Fitting a minibinder to an Acidobacteriota aspartyl protease

A proline, its side chain closed into a rigid ring, sits in a loop beside a stretch of strands on the target, an aspartyl protease from unclassified Acidobacteriota. A 91-residue minibinder is modelled against this surface. All structures and binding changes here are computed predictions, not measurements.

Target sequence: MKAGVPAMGMFEVKVKLASLTAPGRTEEVSLLVDTGATLSWIPREVLQKLGVTALSRLPFSLADGRRLERDVTAVLVTFDGRKAPVEVAFGEPGEEAVLGATALEGLGFMVEPVAKKLIPRDLLAL

Starting binder: SEEERLRAFLRARADNSGGSISSEELREAYERLRSVLRRRAERAREGGSEEARERAEAYAFRIENLDFLYRQMANSHDHQLLIRVMEAILQ

Here is the predicted structure of the unmutated complex.
């Protein structure tokens, strides 16, 4: 028996990541869109290929109440012609690669969960 | 040196969790960093080789990213992110 409608908001997008300091260093990566994550989480090997280094370590809270710390850095994210500087966490093997809330805000997209895509945020003059 | 003072200025603001960074402080950081990068590009270009030109272009690329980031984020609440990014660009 089918479970009904597909899960809302669960989809991946392909983005381009670039170093802020090294011309020509770019990587494409598929990320799960996750508005529940504050920061985007990028696989460590992808960030290493960009040649970026950690800028700081930040504490994160897991859903089960445990805390962990992760290195964070900054990259330029491009999607669908829009780009923004984004602080990202270094993801470890086995962790989900996600596009988080701050990246969506910076790029100016919102999630359309039924169509499973990002749509440009309209600017309302009210 | 000017670069060392700028690095200390940026580090102090990057570590100031919970504190705010004024728009004037952000503008100062931007202008000082842009000036450092411009001088690095000029010094790199003095070598005359292809490697020298590539280094100079790398600094010009950083200036372009810095200008982009400042224009996009100067009016946002997240001046801390900008300072951390500027620190990375200074490296």
């Amino acid at each position: 028996m089918k479970a009904g409608v597909p899960a809302m908001g669960m989809f991946e997008v392909k983005v381009k990541l670039a170093s802020l300091t090294a011309p020509g260093r770019t990587e494409e990566v598929s990320l799960l869109v996750d508005t529940g994550a504050t920061l985007s989480w990028i696989p460590r090997e992808v960030l290493q290929k960009l040649g970026v280094t950690a800028l700081s370590r930040l504490p994160f809270s897991l859903a089960d109440g445990r805390r962990l710390e992760r290195d964070v850095t900054a990259v330029l994210v491009t999607f669908d012609g829009r780009k923004a500087p984004v602080e990202v966490a270094f993801g470890e093997p086995g962790e989900e690669a996600v596009l988080g809330a701050t990246a969506l805000e910076g790029l100016g997209f919102m999630v359309e969960p039924v169509a499973k895509k990002l749509i440009p945020r309209d600017l309302l003059a009210l | 040196s000017e670069e060392e003072r700028l690095r200390a200025f940026l580090r102090a603001r990057a570590d100031n969790s919970g504190g705010s960074i004024s728009s004037e402080e952000l503008r100062e950081a931007y202008e000082r960093l842009r000036s450092v990068l411009r001088r690095r590009a000029e010094r790199a270009r003095e070598g005359g080789s292809e490697e020298a030109r590539e280094r100079a272009e790398a600094y010009a690329f950083r200036i372009e990213n810095l200008d982009f980031l400042y224009r996009q984020m100067a009016n946002s609440h997240d001046h801390q992110l900008l300072i951390r990014v500027m620190e990375a660009i200074l490296q």

The proline is target P23. On the binder's third helix, A58 touches it, F61 lies along target L20 to P23, and R62 and N65 hydrogen bond to that loop's backbone. Binder F68 meets target K83, while L69 and M73 meet target P85. On the fourth helix, L81 touches target E87, R84 forms a salt bridge with it, and A88 rests on target L55.

Each candidate makes swaps in the incumbent, the best binder so far, and is compared with it.

Problem 1. Is F to V at position 61, with A to F at 88 and I to V at 89, an upgrade?

Solution. No, a large predicted downgrade. No reliable pose emerges. Valine probably cannot cover the target loop as binder F61 does, though the fourth-helix swaps, near target L55, L20 and T21, may share the blame.

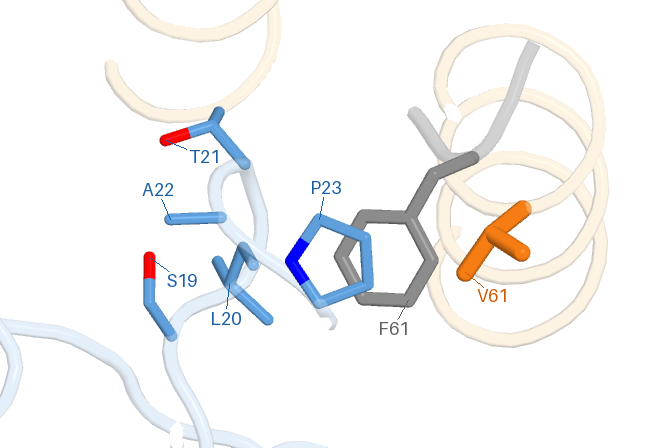
F to V at position 61 beside target S19 to P23, with the old side chain gray, the new one orange and target residues blue. Here and below, any dashes link polar atoms that lie close in one sampled model; a bond that most other predictions lack is treated as absent in the text.

Problem 2. Does E to W at position 57, with A to G at 88, improve binding?

Solution. No, it makes predicted binding worse. Binder W57 reaches target P23, where the glutamate had no steady contact, but G88 lets go of target L55. That loss, or glycine's tendency to loosen helices, may outweigh the gain.

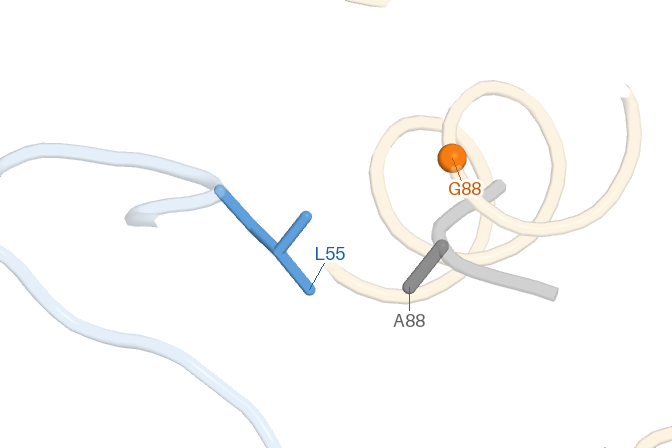
A to G at position 88 beside target L55.

Problem 3. How does A to F at position 58 fare against the incumbent?

Solution. It is predicted to fare far worse, and cannot be placed with confidence. Binder A58 sits against target P23, and this lone swap suggests there is too little room for a ring.

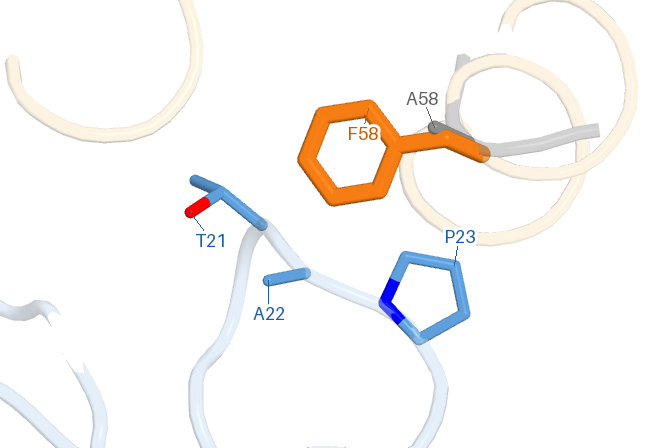
A to F at position 58, overlaid on the earlier pose, with target T21 to P23.

Problem 4. Is a candidate with R to Q at position 11, F to H at 61 and R to V at 84 worth synthesizing for tighter binding?

Solution. No, it is expected to bind far worse. Its placement is uncertain. Binder R11 had no steady contact, so suspicion falls on the more polar histidine at the target loop and on valine, which cannot form a salt bridge with target E87.

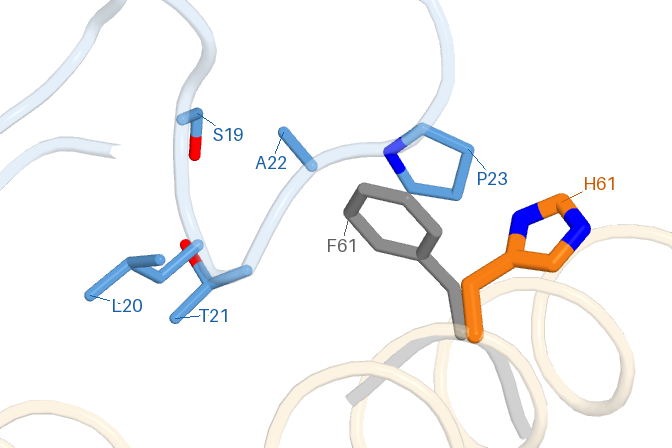
F to H at position 61, overlaid on the earlier pose, with target S19 to P23.

Problem 5. Would A to I at position 58 make a stronger or a weaker candidate?

Solution. Much weaker, the prediction suggests, with no dependable pose. Isoleucine is hydrophobic like alanine, so its bulk beside target P23 is the likelier problem.

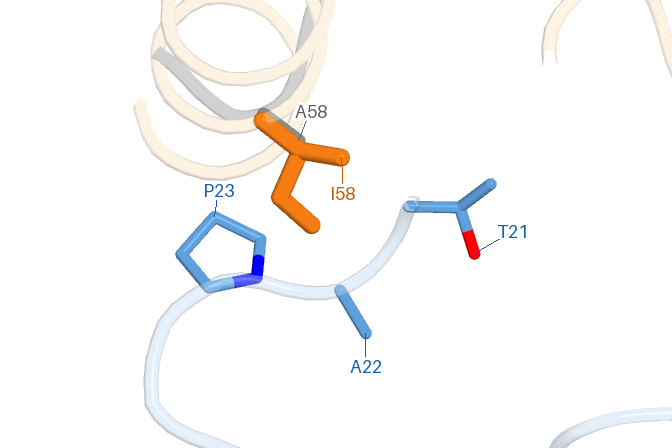
A to I at position 58, overlaid on the earlier pose, with target T21 to P23.

Problem 6. Does A to I at position 58, with R to H at 84, strengthen binding?

Solution. No, modelled binding gets weaker. The binder sits differently: I58 meets target M1, T38 and L39 instead of P23, and binder H84 finds nothing to replace the salt bridge. The move again suggests that isoleucine fits the original site poorly.

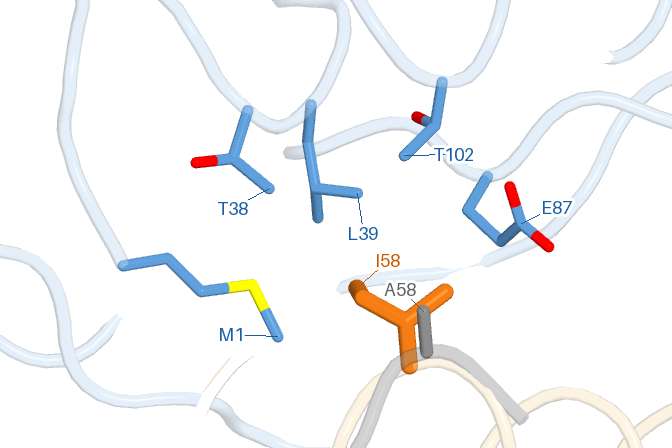
A to I at position 58, with the old binder overlaid on the new pose, near target M1, T38 and L39.

Problem 7. Is F to H at position 61, with R to F at 62 and R to Y at 84, an upgrade?

Solution. No, a steep predicted downgrade, without a trustworthy pose. Besides replacing binder F61, it removes the arginines that bond to the backbone of target T21 and pair with target E87. Any of these losses could matter.

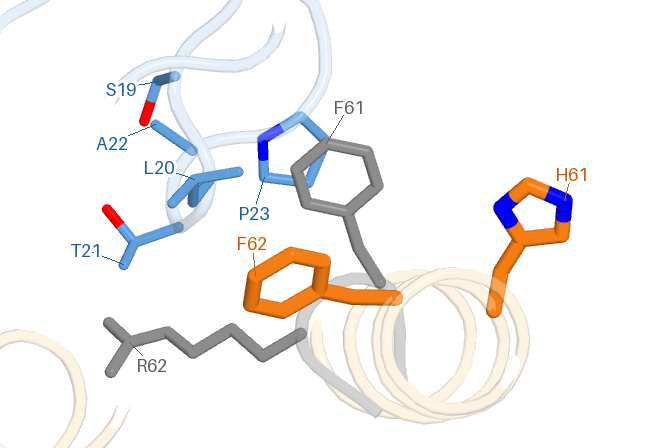
F to H at position 61 and R to F at 62, overlaid on the earlier pose, with target S19 to P23.

Problem 8. Does Q to H at position 72, with A to Y at 88, improve binding?

Solution. Yes, predicted binding improves, and both swaps enter the incumbent. Binder Y88 keeps target L55 and reaches L20 and T21, while position 72 goes from grazing target K83 to no steady contact. The tyrosine's wider coverage is a plausible cause, but neither swap is tested alone.

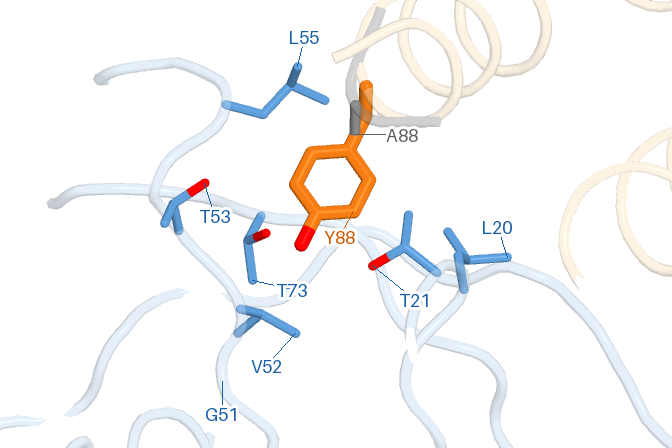
A to Y at position 88 among target L20, T21 and L55.

Problem 9. How does F to L at position 61, with R to N at 62, fare against the incumbent?

Solution. It fares far worse in the prediction, which finds no convincing pose. Leucine lacks the flat face that binder F61 lays on the loop, and asparagine may be too short to reach target T21.

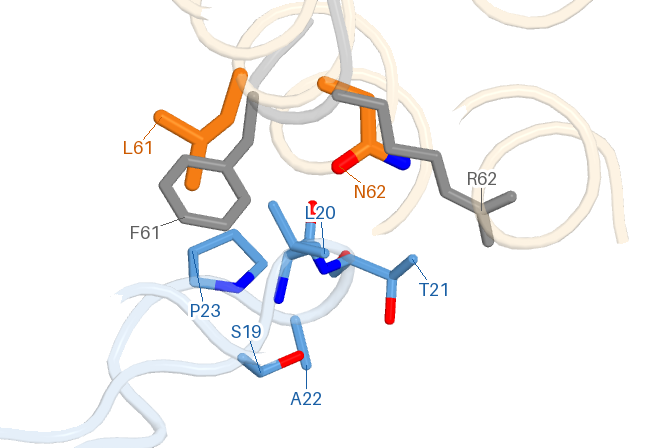
F to L at position 61 and R to N at 62, overlaid on the earlier pose, with target S19 to P23.

Problem 10. Is a candidate with F to L at position 68 worth synthesizing for tighter binding?

Solution. Yes, likely so: it is predicted to bind better and becomes the incumbent. Binder L68 keeps target K83 and adds P85. The pose shifts, bringing binder R84 onto target L58 and binder V85 and Y88 onto target A74, while binder M73 leaves target P85. The smaller side chain may let the helices settle against the strands.

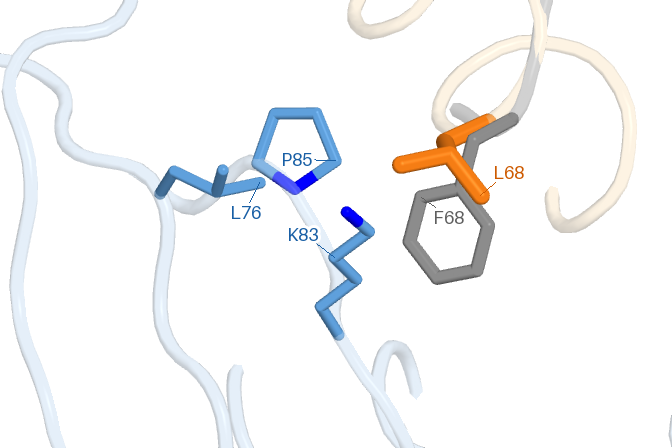
F to L at position 68, with the old binder overlaid on the new pose, near target L76, K83 and P85.

Problem 11. Would N to L at position 16, with F to Y at 61, make a stronger or a weaker candidate?

Solution. Neither; it is predicted to be equivalent, so the incumbent stays. L16, in a binder loop, newly touches target M1 and L58. Binder Y61 keeps the ring's contacts and hydrogen bonds to the backbone of target S19. The added contacts bring no evident benefit.

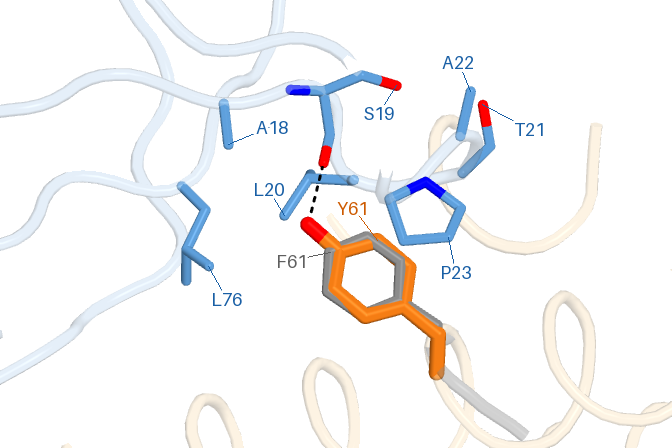
F to Y at position 61 beside target A18 to P23 and L76.

Problem 12. Does F to Y at position 61 alone strengthen binding?

Solution. No, computed binding stays about the same, and the swap is set aside. The hydroxyl again bonds to target S19, but binder R84 loses packing against target L58 and E87, which may offset the gain.

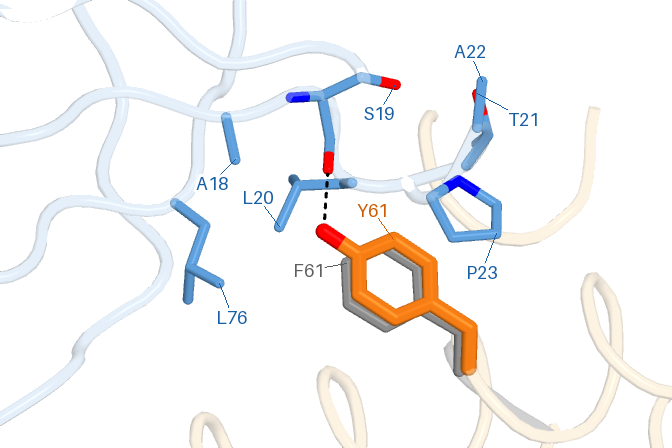
F to Y at position 61 with target S19 and its neighbours.

Problem 13. Is A to T at position 58, with F to Y at 61 and L to F at 81, an upgrade?

Solution. Yes, a predicted upgrade, and all three swaps join the incumbent. Binder T58 rests on target P23, which alanine by now only brushed, and binder Y61 bonds to target S19. Where binder L81 met only target E87, F81 also covers S56, V72, T73 and A74 on the target's strands.

The pose shifts: binder R84 trades target E87 and L58 for a hydrogen bond to the backbone of target L55, binder R62 regains its bond to target T21, and binder M73 returns to target P85. Since Y61 alone was neutral, the other swaps probably contribute.

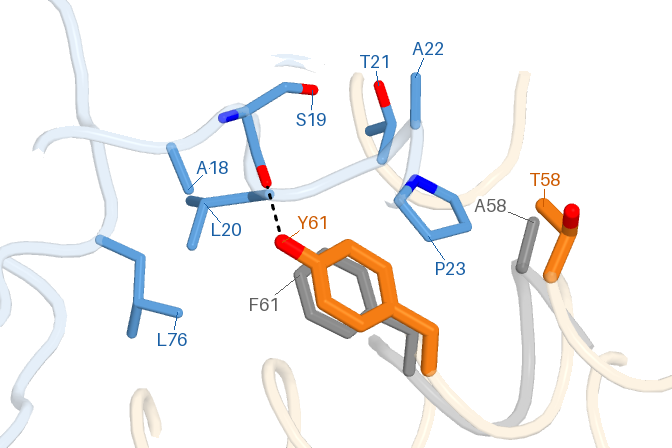
F to Y at position 61 and A to T at 58 beside target A18 to P23.

Problem 14. Does E to R at position 54, with M to F at 73 and Y to P at 88, improve binding?

Solution. No, the prediction is roughly neutral, and the incumbent stands. Position 54 makes no steady contact either way, binder F73 keeps target P85, and binder P88 keeps target L55 but not T21. Binder F81 loses target T73, and binder R84 exchanges its bond to target L55 for packing on S56. Proline usually disrupts helices but may be tolerated so near the chain's end.

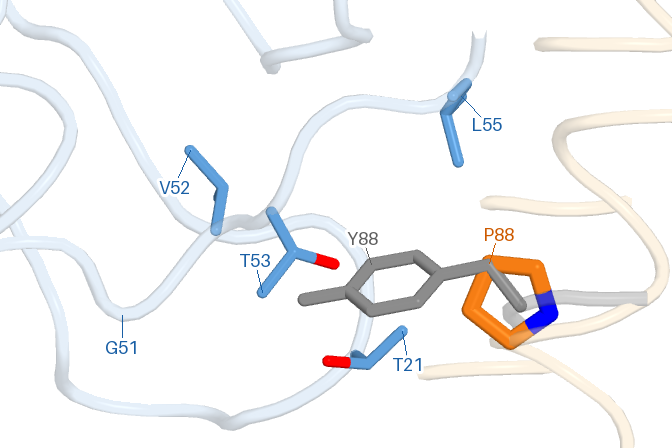
Y to P at position 88 near target T21 and L55.

Problem 15. How does F to L at position 81 fare against the incumbent?

Solution. It is predicted to fare worse. Leucine retains only target E87, and binder M73 slips off target P85. This reversal isolates position 81 and supports the idea that the ring's broad contact with the strands matters.

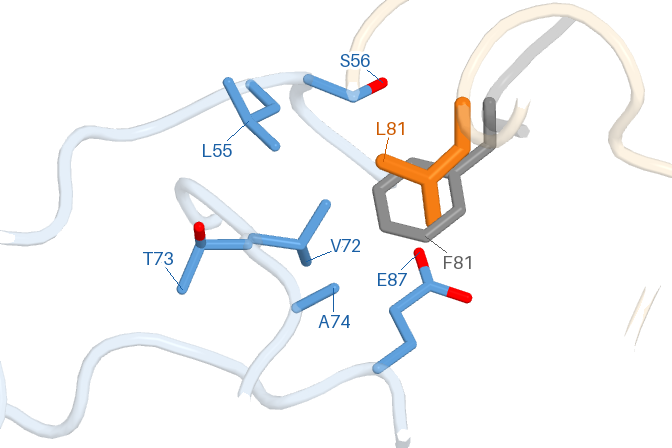
F to L at position 81 near target S56, V72 to A74 and E87.

Problem 16. Is a candidate with Y to L at position 61, L to R at 68 and R to K at 84 worth synthesizing for tighter binding?

Solution. No, it is expected to bind far worse. Binder L61 holds only target P23, which binder T58 loses. Binder R68 puts a positive charge near target K83, and binder K84 lacks arginine's hydrogen bonds to target L55 and S56. Each change could hurt.

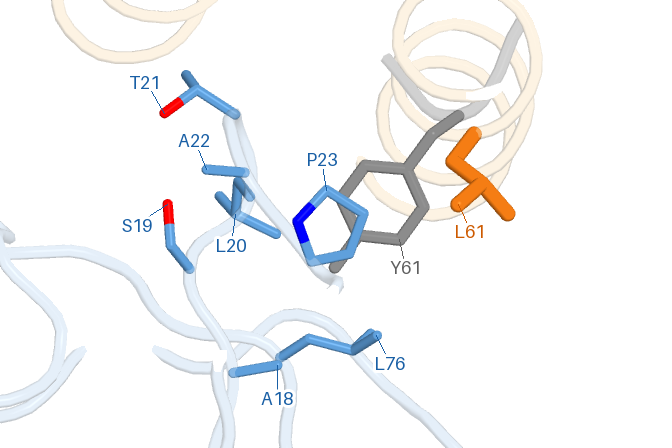
Y to L at position 61 beside target A18 to P23.

Problem 17. Would T to M at position 58, with L to Q at 69, make a stronger or a weaker candidate?

Solution. Much weaker, by the prediction. The new side chains still touch target P23 and P85 respectively, but binder M73, R84 and V85 lose packing on the strands, and binder D78 nears the like charge of target E87. Bulk at 58 or polarity at 69 may unsettle the wider fit.

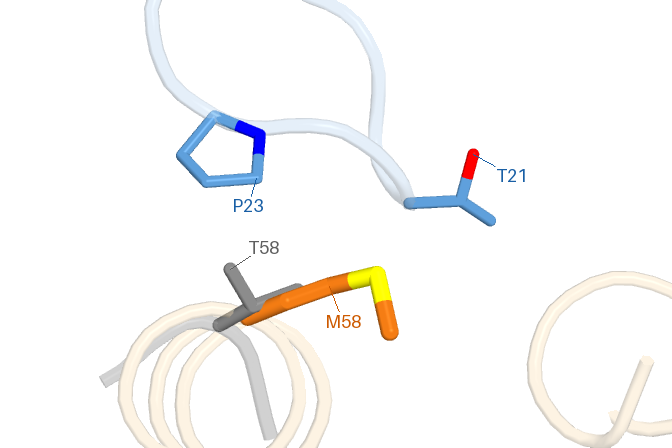
T to M at position 58 beside target T21 and P23.

Problem 18. Does F to Y at position 81 strengthen binding?

Solution. No, modelled binding gets weaker. Tyrosine hydrogen bonds to the backbone of target T73 but packs only against target E87, and binder R84 moves from target L55 toward S56. Accommodating the hydroxyl seems to cost more than the bond repays.

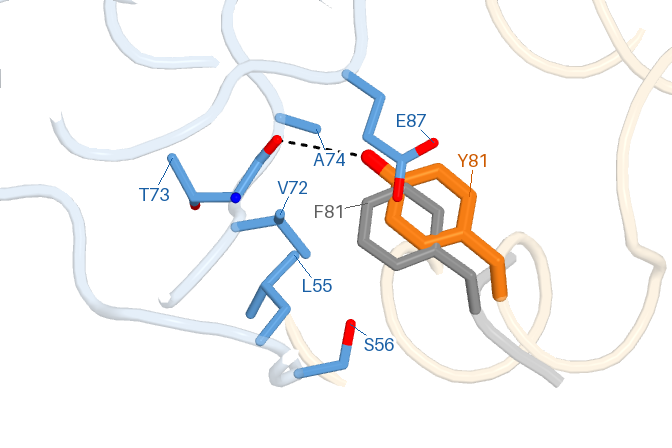
F to Y at position 81 near target L55, S56, T73 and E87.

Problem 19. Is N to L at position 65, with L to F at 68 and F to M at 81, an upgrade?

Solution. No, a large predicted downgrade, with no credible pose. Leucine cannot make asparagine's side-chain bond to the backbone of target L20, position 68 undoes a helpful swap, and position 81 loses its ring. Their effects cannot be separated.

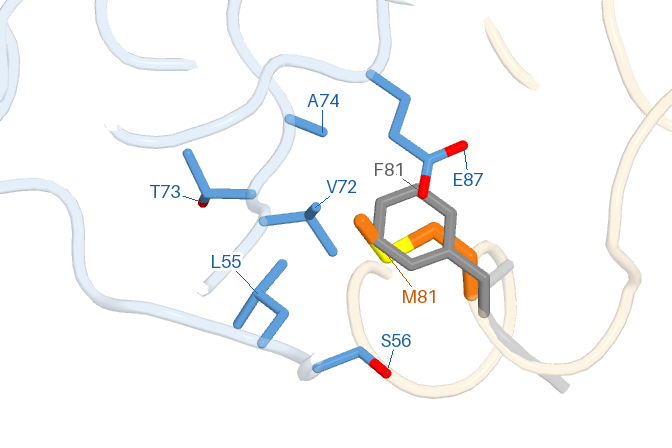
F to M at position 81, overlaid on the earlier pose, with target S56, V72 to A74 and E87.

The best design is candidate 13, predicted to bind far better than the start, with a confidently modelled interface. It carries T58, Y61, L68, H72, F81 and Y88. In this complex binder H72 also touches target P85 and hydrogen bonds to the backbone of target G106.

Final binder: SEEERLRAFLRARADNSGGSISSEELREAYERLRSVLRRRAERAREGGSEEARERAETYAYRIENLDLLYRHMANSHDHQFLIRVMEYILQ

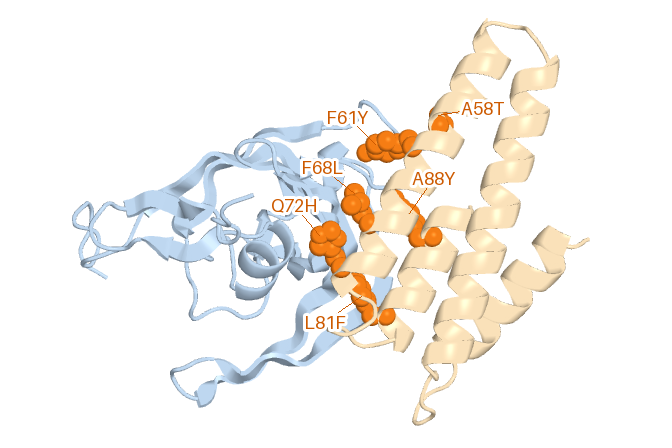
The final complex, with the target pale blue, the binder pale orange and side chains that differ from the start as orange spheres.

At the target's S19 to P23 loop, the predictions favor phenylalanine or tyrosine at binder position 61, a small residue such as alanine or threonine at 58, and R62 and N65 to bond with the loop's backbone. Around target K83 and P85, they favor leucine over phenylalanine at binder position 68, with hydrophobic neighbours at 69 and 73.

On the binder's fourth helix, they favor phenylalanine at 81 to cover the strands, arginine at 84 for polar contacts, and side chains at 85 and 88 that reach target L55. The clearest things to avoid are bulk at 58 and leucine or tyrosine at 81. Combined swaps also argue, less directly, against smaller residues at 61, positive charge at 68, glutamine at 69 and glycine at 88.